Editing an antibody against a Burkholderia AlpA family phage regulatory protein

Target sequence (possibly one domain of the protein): MSTTTERLLRLPTVLGMVGLGKTTIYDMMKEGSFPKPRRVRNLSLWAETEVQAWIRSITLRETSTAQ

Starting antibody Fv (heavy chain H: and light chain L:, each numbered sequentially, with target residues left unprefixed): VH: QVQLVQSGAEVKKPGSSVKVSCKASGGLFSYQIIGWVRQAPGQGLEWVGSVLALLDAVNYARKFQGRVTITADKSSNIAYMELTSLRFEDTAVYYCARVIVEPSQDPDDGSTLILDVWGQGTTVTVSS VL: QSALTQPPSASGSPGQSVTISCTGTYNDNERYLSVSWYQQHAGKVPKLMIFEDSRRASGVPDRFSGSKSGNTASLTVSGLQAEDEADYYCSSVAVVSRPIVFGGGTKLTVL

Computed backbone of the complex, before any changes:
């Protein structure tokens, strides 16, 4: 998936990648269903690969929704 | 504090279906992943599948694909697991649990999943 | 078809240490992520003890420790007490098949 060094992402980029709103992401983090960011100084930063891993886990590439 | 409370015991005949419920309280149900695990008498734990209520996103273990349907009713905060074409070997305690997504060491491999809050279990007995 | 293999039983006397192993058995393409451990007393629901190979869940005594070396994870219970008598299950995510998998369980007896 990644072709280069790990990227740390700020919230707007994360929201764009997953297609969800800020409140939704924070509520999911609170309930344990979305990866938490790292704190670097005063910034919340997500690892790009962790967000991509979440997408792969949650999209359930199987045909289960066809049932 | 999240709590999961399951429906009562069921006795079913072979070939029929069972639908077990799991009511969540505490926390925000729409944003939770609810998983299902079963345990036959004297046996170990076995994954059945899960649902993320917000997106109706489901994951079924291959063993159960075609016989299991997992759903979530966001208005009542209840997740359901329905198992059809019941067999004697489906006799088990069925647990629901909240699934927590954790980082993995190798980010290309996907996320680690753990089960931190469990329902009390629902005994399903398949008998003639 | 790869499974997490645990010994069916383990035992120790009070105050001793016991280690329970969890080994991924392979065909060539399956790989497992971080290991979690669950404790289940007879007639009770499972309880999360260890996750991310070695991290203790909240409220779990530090005499429970986890480690992983190569393809084998280990749960060590030191200072064994009577209430540690239970079934213990390892669990992981199988990368290729991507479901949660459980080991077969280990019945720990305190002598």
């Amino acid at each position: 998936m990644s072709t280069t060094t790990e990227r740390l992402l700020r919230l707007p980029t994360v929201l764009g990648m997953v297609g969800l709103g800020k409140t939704t992401i924070y509520d999911m983090m609170k309930e344990g269903s979305f990866p938490k960011p790292r704190r670097v100084r005063n910034l919340s930063l997500w690892a790009e690969t962790e967000v991509q891993a979440w997408i792969r886990s949650i999209t359930l590439r199987e045909t289960s929704t066809a049932q | 504090q999240v709590q999961l409370v399951q429906s009562g015991a069921e006795v079913k005949k072979p070939g029929s279906s069972v639908k077990v419920s799991c009511k969540a309280s505490g926390g925000l149900f729409s944003y939770q992943i609810i998983g299902w695990v079963r345990q036959a008498p004297g046996q170990g734990l076995e994954w059945v599948g899960s649902v993320l209520a917000l997106l109706d996103a489901v994951n079924y273990a291959r063993k159960f694909q075609g016989r299991v349907t997992i759903t979530a009713d966001k208005s009542s905060n209840i997740a359901y697991m329905e198992l059809t074409s019941l067999r004697f070997e489906d006799t088990a305690v069925y647990y629901c649990a909240r699934v927590i997504v954790e980082p993995s060491q190798d980010p290309d491999d996907g996320s680690t999943l753990i089960l931190d809050v469990w329902g009390q279990g629902t005994t399903v007995t398949v008998s003639s | 078809q790869s499974a997490l293999t645990q010994p069916p039983s383990a035992s120790g006397s009070p105050g001793q240490s016991v280690t329970i192993s969890c080994t991924g058995t392979y065909n060539d393409n399956e790989r497992y992520l971080s290991v979690s451990w669950y404790q289940q007393h007879a007639g009770k629901v499972p309880k999360l003890m260890i996750f991310e190979d070695s991290r203790r869940a909240s409220g779990v005594p530090d005499r429970f420790s986890g480690s992983k070396s190569g393809n084998t994870a280990s749960l060590t219970v030191s200072g064994l007490q009577a209430e540690d008598e239970a079934d213990y299950y390892c669990s992981s995510v199988a990368v290729v098949s991507r479901p949660i998998v459980f080991g077969g369980g280990t019945k720990l007896t305190v002598l």

All structures and binding effects described here come from computation rather than measurement.

1. The first trial is H:p.Gln32Met + H:p.Ser50Asp. H:Gln32, in CDR-H1, hydrogen-bonds to and rests against target Glu31, while H:Ser50, in CDR-H2, has no steady contact. Predicted affinity improves greatly over the starting design, and the pair becomes the baseline. H:Met32 keeps only the packing, and H:Asp50 forms a salt bridge with target Arg61. The pose shifts: H:Leu55 replaces H:Leu52 against Ile58, and H:Asp56 and H:Ala57 gain backbone hydrogen bonds to Ser64 and Arg61. The charge pair plausibly anchors CDR-H2, though neither edit is tested alone.

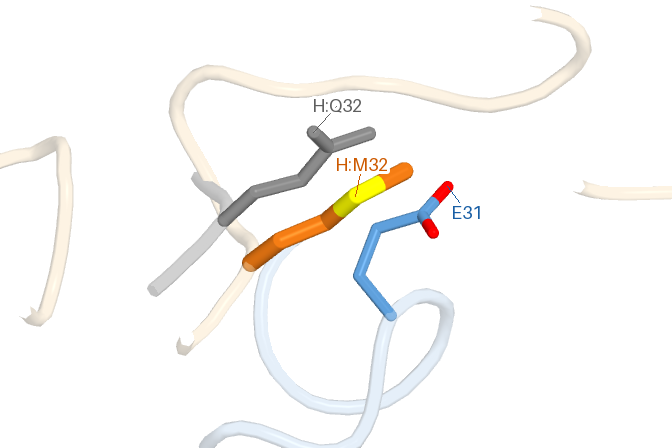
H:p.Gln32Met beside target Glu31, with the old side chain gray, the new one orange and the target blue. In every panel, a dashed line is a polar contact in that particular model; the text goes by what most predictions agree on, which may be fewer bonds.

2. Next comes H:p.Val51Thr + H:p.Leu52Asn + H:p.Asp56Asn, all in CDR-H2. H:Val51 grazes target Arg61, H:Leu52 lies against Met28, and H:Asp56 pairs backbones with Ser64. This variant is predicted to be a much weaker binder than the baseline. H:Asn52 only brushes Met28 and Ile58, the other two have no steady contact, and further links to Arg61, Glu62 and Ser64 disappear. A polar amide probably suits the greasy methionine poorly, but any of the three edits could be responsible.

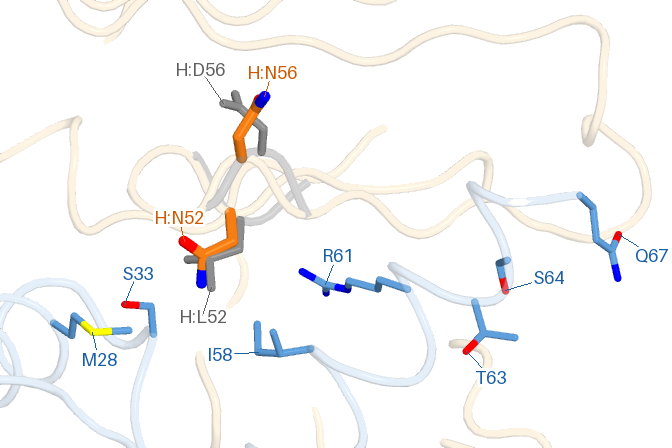
H:p.Leu52Asn and H:p.Asp56Asn with target Met28, Ile58, Arg61 and Ser64.

3. H:p.Val101Asp alters a CDR-H3 residue that shares a backbone hydrogen bond with target Gly32 and packs against Ser33 and Pro35. Per the model, it severely impairs recognition. No reliable pose emerges, so new contacts cannot be read. A likely cause is the cost of stripping water from a carboxylate with no positive partner.

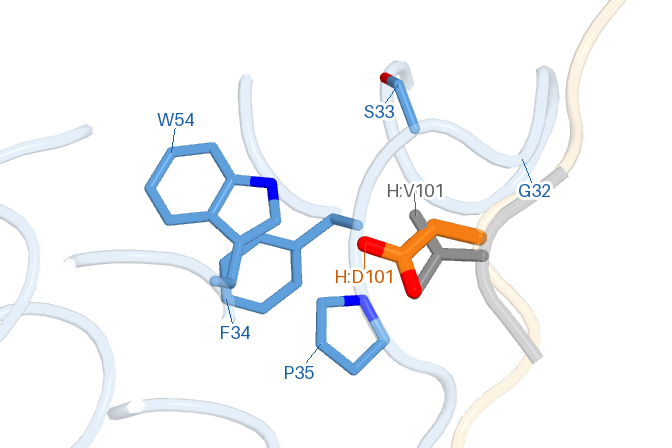
H:p.Val101Asp laid onto the baseline pose, near target Gly32, Ser33, Phe34 and Pro35.

4. H:p.Val58Ile enlarges a CDR-H2 residue that pairs backbones with target Glu62 and touches Glu62 and Ser64. The edit leaves computed affinity about as it is, and the baseline stands. Isoleucine retains the backbone bond and Ser64 packing, while the Glu62 packing and a bond from H:Ile70 to Ser64 lapse. The extra carbon apparently offers no net benefit.

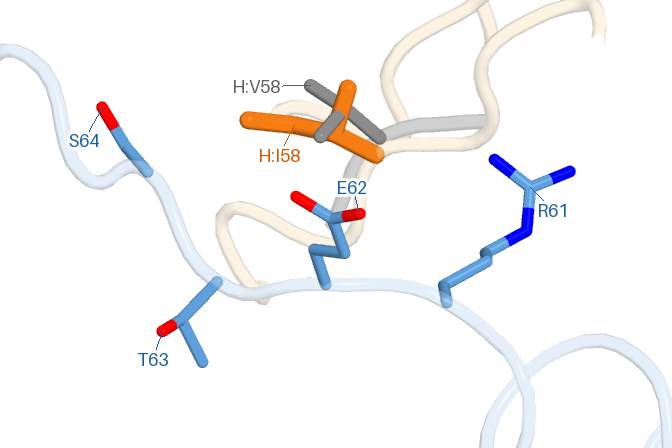
H:p.Val58Ile along target Arg61 to Ser64.

5. H:p.Tyr31Phe removes a hydroxyl from CDR-H1. The tyrosine lies across target helix residues Thr24, Asp27, Met28 and Glu31, with a backbone hydrogen bond to Ser33. In the prediction the change helps, and it joins the baseline. Phenylalanine keeps all the same contacts, so they do not explain the gain. Perhaps the hydroxyl, lacking a hydrogen bond to the target, is costly to bury.

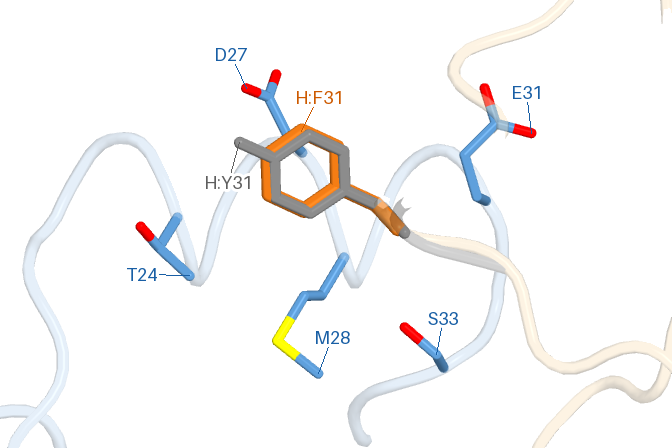
H:p.Tyr31Phe against target Thr24, Asp27, Met28 and Glu31.

6. H:p.Leu28Thr + H:p.Phe31Lys + H:p.Asp50Ser involves two loops. H:Leu28 touches target Asp27 and Glu31, H:Phe31 covers the same helix, and H:Asp50 pairs with Arg61. The variant's modelled grip is far looser than before. H:Lys31 gains a salt bridge to Asp27 but loses Thr24, and H:Thr28 loses Asp27. H:Ser50 has no steady contact, and the backbone bonds from H:Asp56 and H:Ala57 vanish. The new charge pair evidently cannot offset these combined losses.

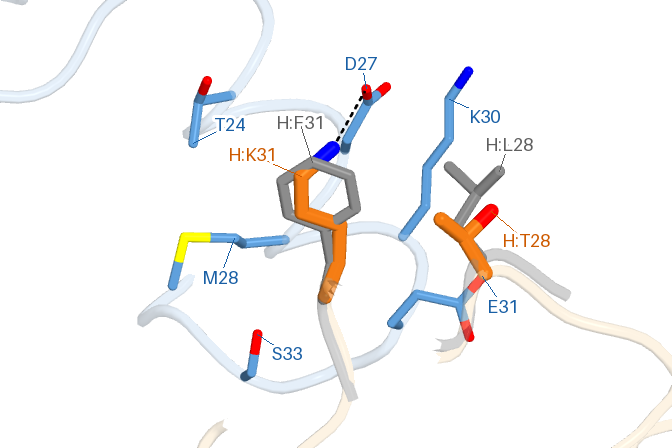
H:p.Phe31Lys and H:p.Leu28Thr near target Thr24, Asp27, Met28 and Glu31.

7. H:p.Asp56Glu lengthens an acidic CDR-H2 residue whose backbone bonds to that of target Ser64. Predicted affinity is essentially retained, and the baseline is unchanged. Glutamate makes the same bond, as one might expect when the contact runs through the main chain.

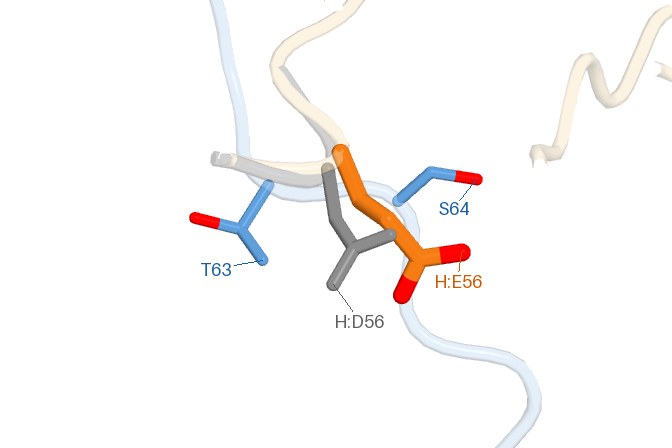
H:p.Asp56Glu beside target Thr63 and Ser64.

8. H:p.Ser104Asp + H:p.Gly110Ser changes CDR-H3 residues that skim target Glu50 and Ala53, respectively. The result is a weaker predicted binder than the baseline. H:Asp104 still skims Glu50, and H:Ser110 has no steady contact. These small differences explain little, although repulsion between the acids or the loss of glycine's flexibility could contribute.

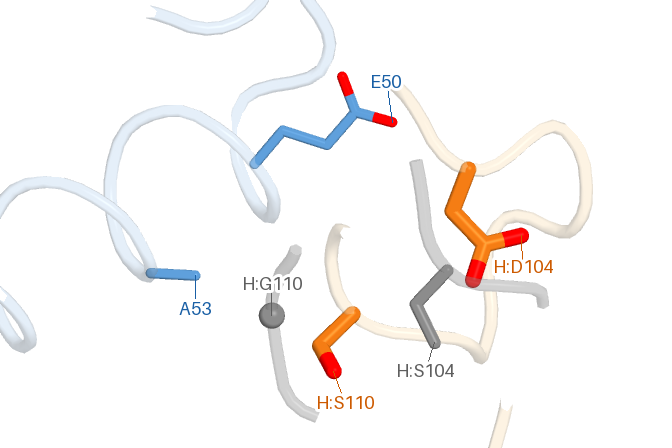
H:p.Gly110Ser and H:p.Ser104Asp near target Glu50 and Ala53.

9. This trial combines H:p.Asp50Glu + H:p.Leu54Tyr + H:p.Val101Leu. H:Asp50 holds target Arg61, H:Leu54 in CDR-H2 grazes Thr24 and Met28, and H:Val101 sits on Gly32, Ser33 and Pro35. The model indicates badly impaired recognition and yields no trustworthy pose. All three side chains grow, so crowding is possible, but this trial cannot locate it.

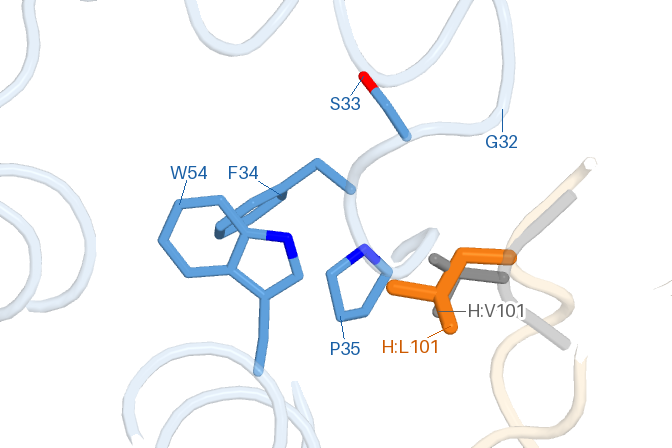
H:p.Val101Leu laid onto the baseline pose, near target Gly32 to Pro35.

10. H:p.Ile100Ser replaces a CDR-H3 side chain that rests on target Gly32. The edit weakens computed affinity. Serine hardly reaches Gly32. Because glycine has no side chain to offer, the binder probably has to supply the bulk for this contact.

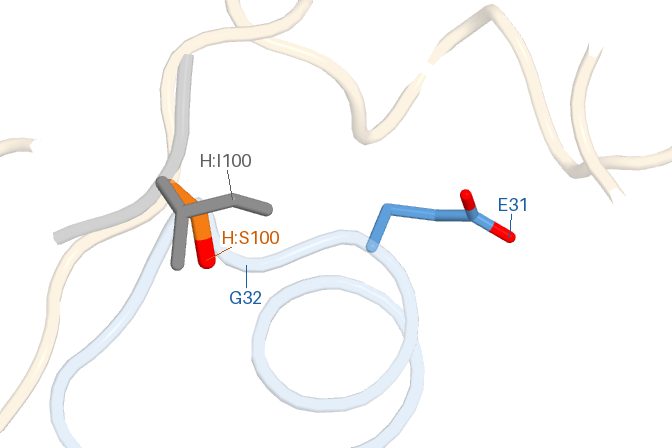
H:p.Ile100Ser beside target Glu31 and Gly32.

11. H:p.Pro103Lys alters a CDR-H3 proline in faint contact with target Glu50. The change seems to help predicted binding and is carried forward. The lysine lies close to Arg38 on a target strand, a like-charge pairing that does not explain the gain. A freer backbone or longer-range attraction to Glu50 might, but both are conjecture.

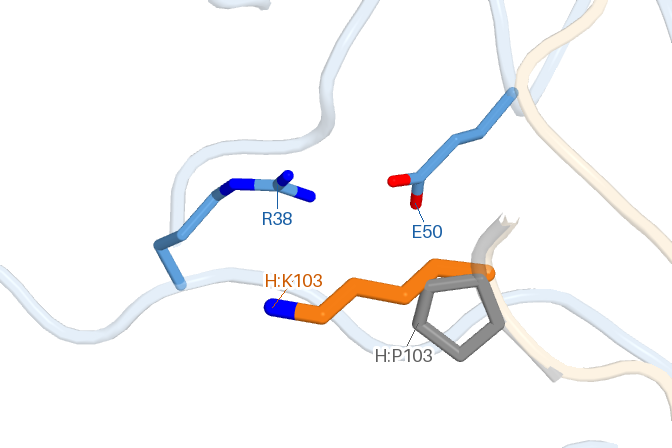
H:p.Pro103Lys with target Arg38 and Glu50.

12. In H:p.Leu52Glu + H:p.Asp108Glu, the leucine packs against target Met28, and the CDR-H3 aspartate touches and hydrogen-bonds to Ser2. The predicted grip is much looser than the baseline's, with no dependable pose. As in trial 2, a polar replacement for H:Leu52 accompanies a large loss. That suggests a need for hydrocarbon here, although neither trial isolates the position.

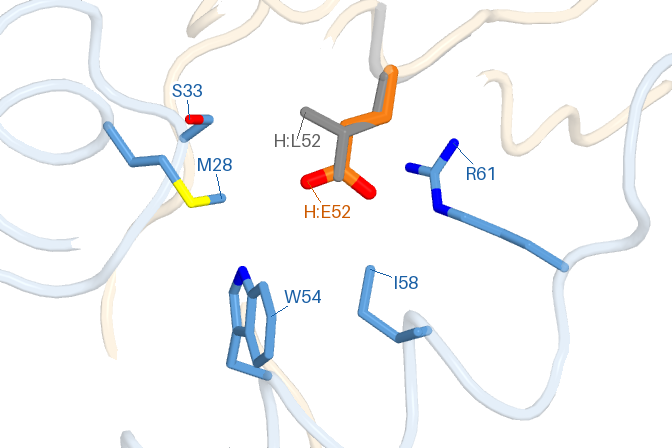
H:p.Leu52Glu laid onto the baseline pose, near target Met28, Trp54 and Ile58.

13. Next is H:p.Val58Trp + H:p.Asn59Gly + H:p.Val101Thr. H:Val58 lies along target Glu62 and Ser64, H:Asn59 leans on Arg61, and H:Val101 bonds to Gly32 while covering Ser33, Phe34 and Pro35. Modelled affinity is diminished versus the baseline. H:Trp58 adds Thr63, but H:Gly59 scarcely touches Arg61. H:Thr101 gains another hydrogen bond to Gly32 while losing Ser33 and Phe34. Bonds from H:Asp56, H:Ala57 and H:Gln65 to the target also go, so the losses probably outweigh the additions.

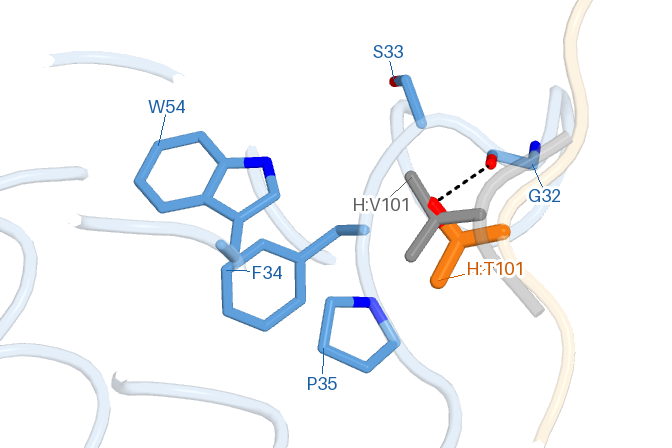
H:p.Val101Thr against target Gly32, Ser33, Phe34 and Pro35.

14. H:p.Leu28Asn + H:p.Phe31Ile + H:p.Ile33Tyr reworks CDR-H1. The first two residues cover the target helix around Asp27 and Glu31, and H:Ile33 touches Ser33. The variant is expected to bind far more weakly than the baseline. H:Asn28 keeps only its backbone bond to Glu31, and H:Ile31 loses Thr24. H:Tyr33 hydrogen-bonds to Arg61, while H:Ala57 loses its own bond there. Thinner helix coverage and a disturbed Arg61 site may both matter.

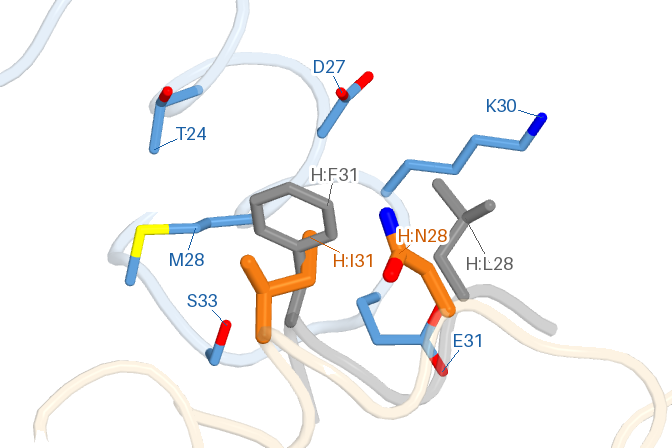
H:p.Phe31Ile and H:p.Leu28Asn near target Thr24, Asp27, Met28 and Glu31.

15. H:p.Leu28Lys + H:p.Asp108Gly + L:p.Asn29Gly spans both chains. H:Leu28 packs on target Asp27 and Glu31, H:Asp108 bonds to Ser2, and L:Asn29 in CDR-L1 has no steady contact. Per the model, the set enhances recognition, and all three edits enter the baseline. H:Lys28 preserves the packing and its backbone bond to Glu31, and adds a salt bridge to Asp27. H:Gly108 gives up Ser2 and just grazes Glu6 and Thr49, while L:Gly29 stays uninvolved. Lysine's long stem and positive tip suit this acidic helix, but the glycines may also contribute.

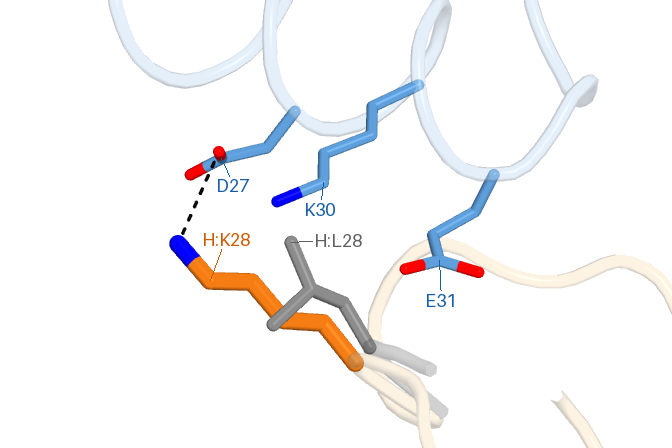
H:p.Leu28Lys with target Asp27, Lys30 and Glu31.

16. H:p.Gly27Tyr adds a ring to a CDR-H1 position that hardly touches target Glu31. The edit sharply weakens predicted affinity. Tyrosine rests against Lys30, an added contact that does not account for the drop. The loop may need a backbone shape that glycine adopts more easily.

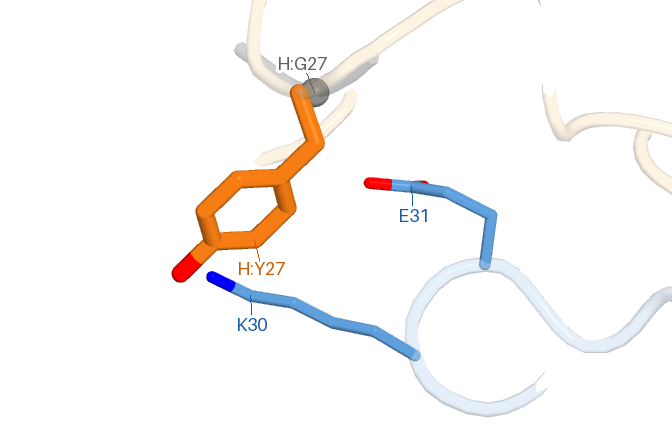
H:p.Gly27Tyr near target Lys30 and Glu31.

17. H:p.Val101Leu, now alone, replaces the valine that bonds to target Gly32 and covers Ser33 to Pro35. The change seems to do little to computed binding, so valine stays. Leucine reproduces every contact, suggesting that either nonpolar side chain fits. This points to the other edits in trial 9, although the baseline has since changed.

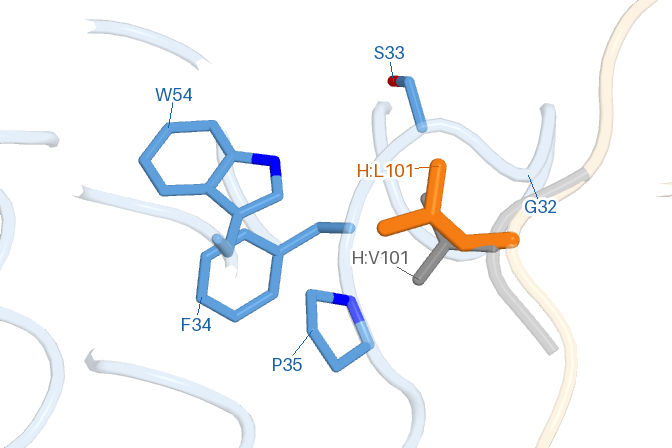
H:p.Val101Leu against target Gly32, Ser33, Phe34 and Pro35.

18. H:p.Phe31Leu replaces the ring spanning target Thr24, Asp27, Met28 and Glu31. The modelled grip is looser than before. Leucine misses Thr24, as lysine and isoleucine did here. H:Leu52 also loses Met28 and H:Ala57 its bond to Arg61, though H:Pro107 gains Arg38 and Glu50. An aromatic ring probably has the breadth to cover this helix.

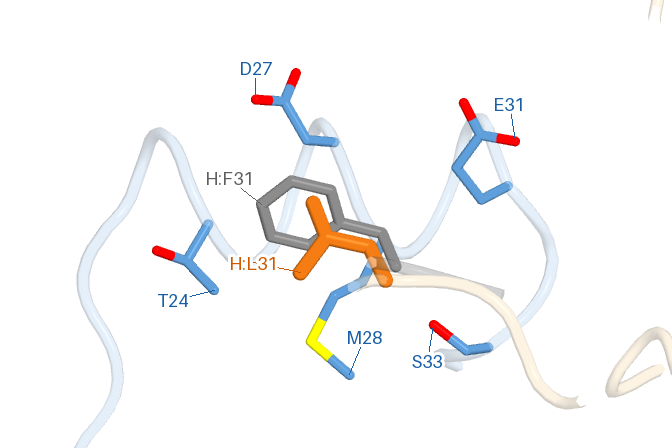
H:p.Phe31Leu against target Thr24, Asp27, Met28 and Glu31.

The best design is the baseline from trial 15, with a confidently modelled interface and far better predicted binding than the start. It carries H:p.Leu28Lys + H:p.Tyr31Phe + H:p.Gln32Met + H:p.Ser50Asp + H:p.Pro103Lys + H:p.Asp108Gly + L:p.Asn29Gly.

Final sequence: VH: QVQLVQSGAEVKKPGSSVKVSCKASGGKFSFMIIGWVRQAPGQGLEWVGDVLALLDAVNYARKFQGRVTITADKSSNIAYMELTSLRFEDTAVYYCARVIVEKSQDPGDGSTLILDVWGQGTTVTVSS VL: QSALTQPPSASGSPGQSVTISCTGTYNDGERYLSVSWYQQHAGKVPKLMIFEDSRRASGVPDRFSGSKSGNTASLTVSGLQAEDEADYYCSSVAVVSRPIVFGGGTKLTVL

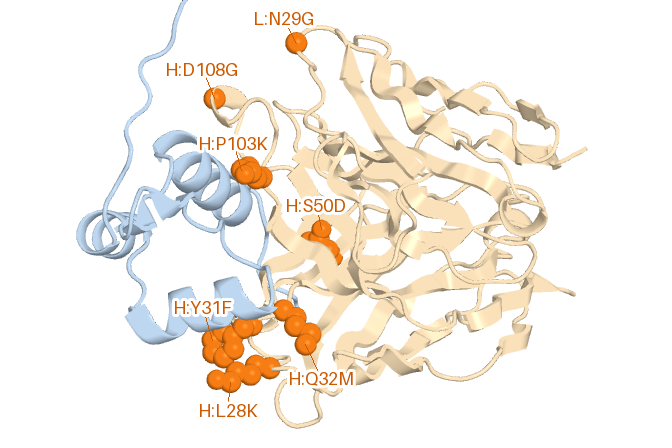
The whole final complex, with the target pale blue, the binder pale orange and side chains that differ from the start as orange spheres.

The predictions favor a heavy-chain interface built on three target patches. On the helix from Thr24 to Glu31, they favor an aromatic ring without a hydroxyl at H:31. The best design surrounds H:Phe31 with H:Lys28 paired to Asp27, H:Arg98 paired to Glu31, H:Met32 against Glu31 and H:Leu52 against Met28. On the Gly32 to Pro35 loop, they favor nonpolar bulk: isoleucine at H:100 and valine or leucine at H:101. Along Arg61 to Ser64, they favor H:Asp50 opposite the arginine and intact backbone bonds from H:56 to H:58, where conservative swaps at either end are tolerated. Lysine is also preferred to proline at H:103, for unclear reasons.

The predictions argue against tyrosine at H:27, leucine at H:31, serine at H:100 and aspartate at H:101. Polar residues at H:52 and replacements for H:Asp50 also look risky, though that evidence comes only from combined edits.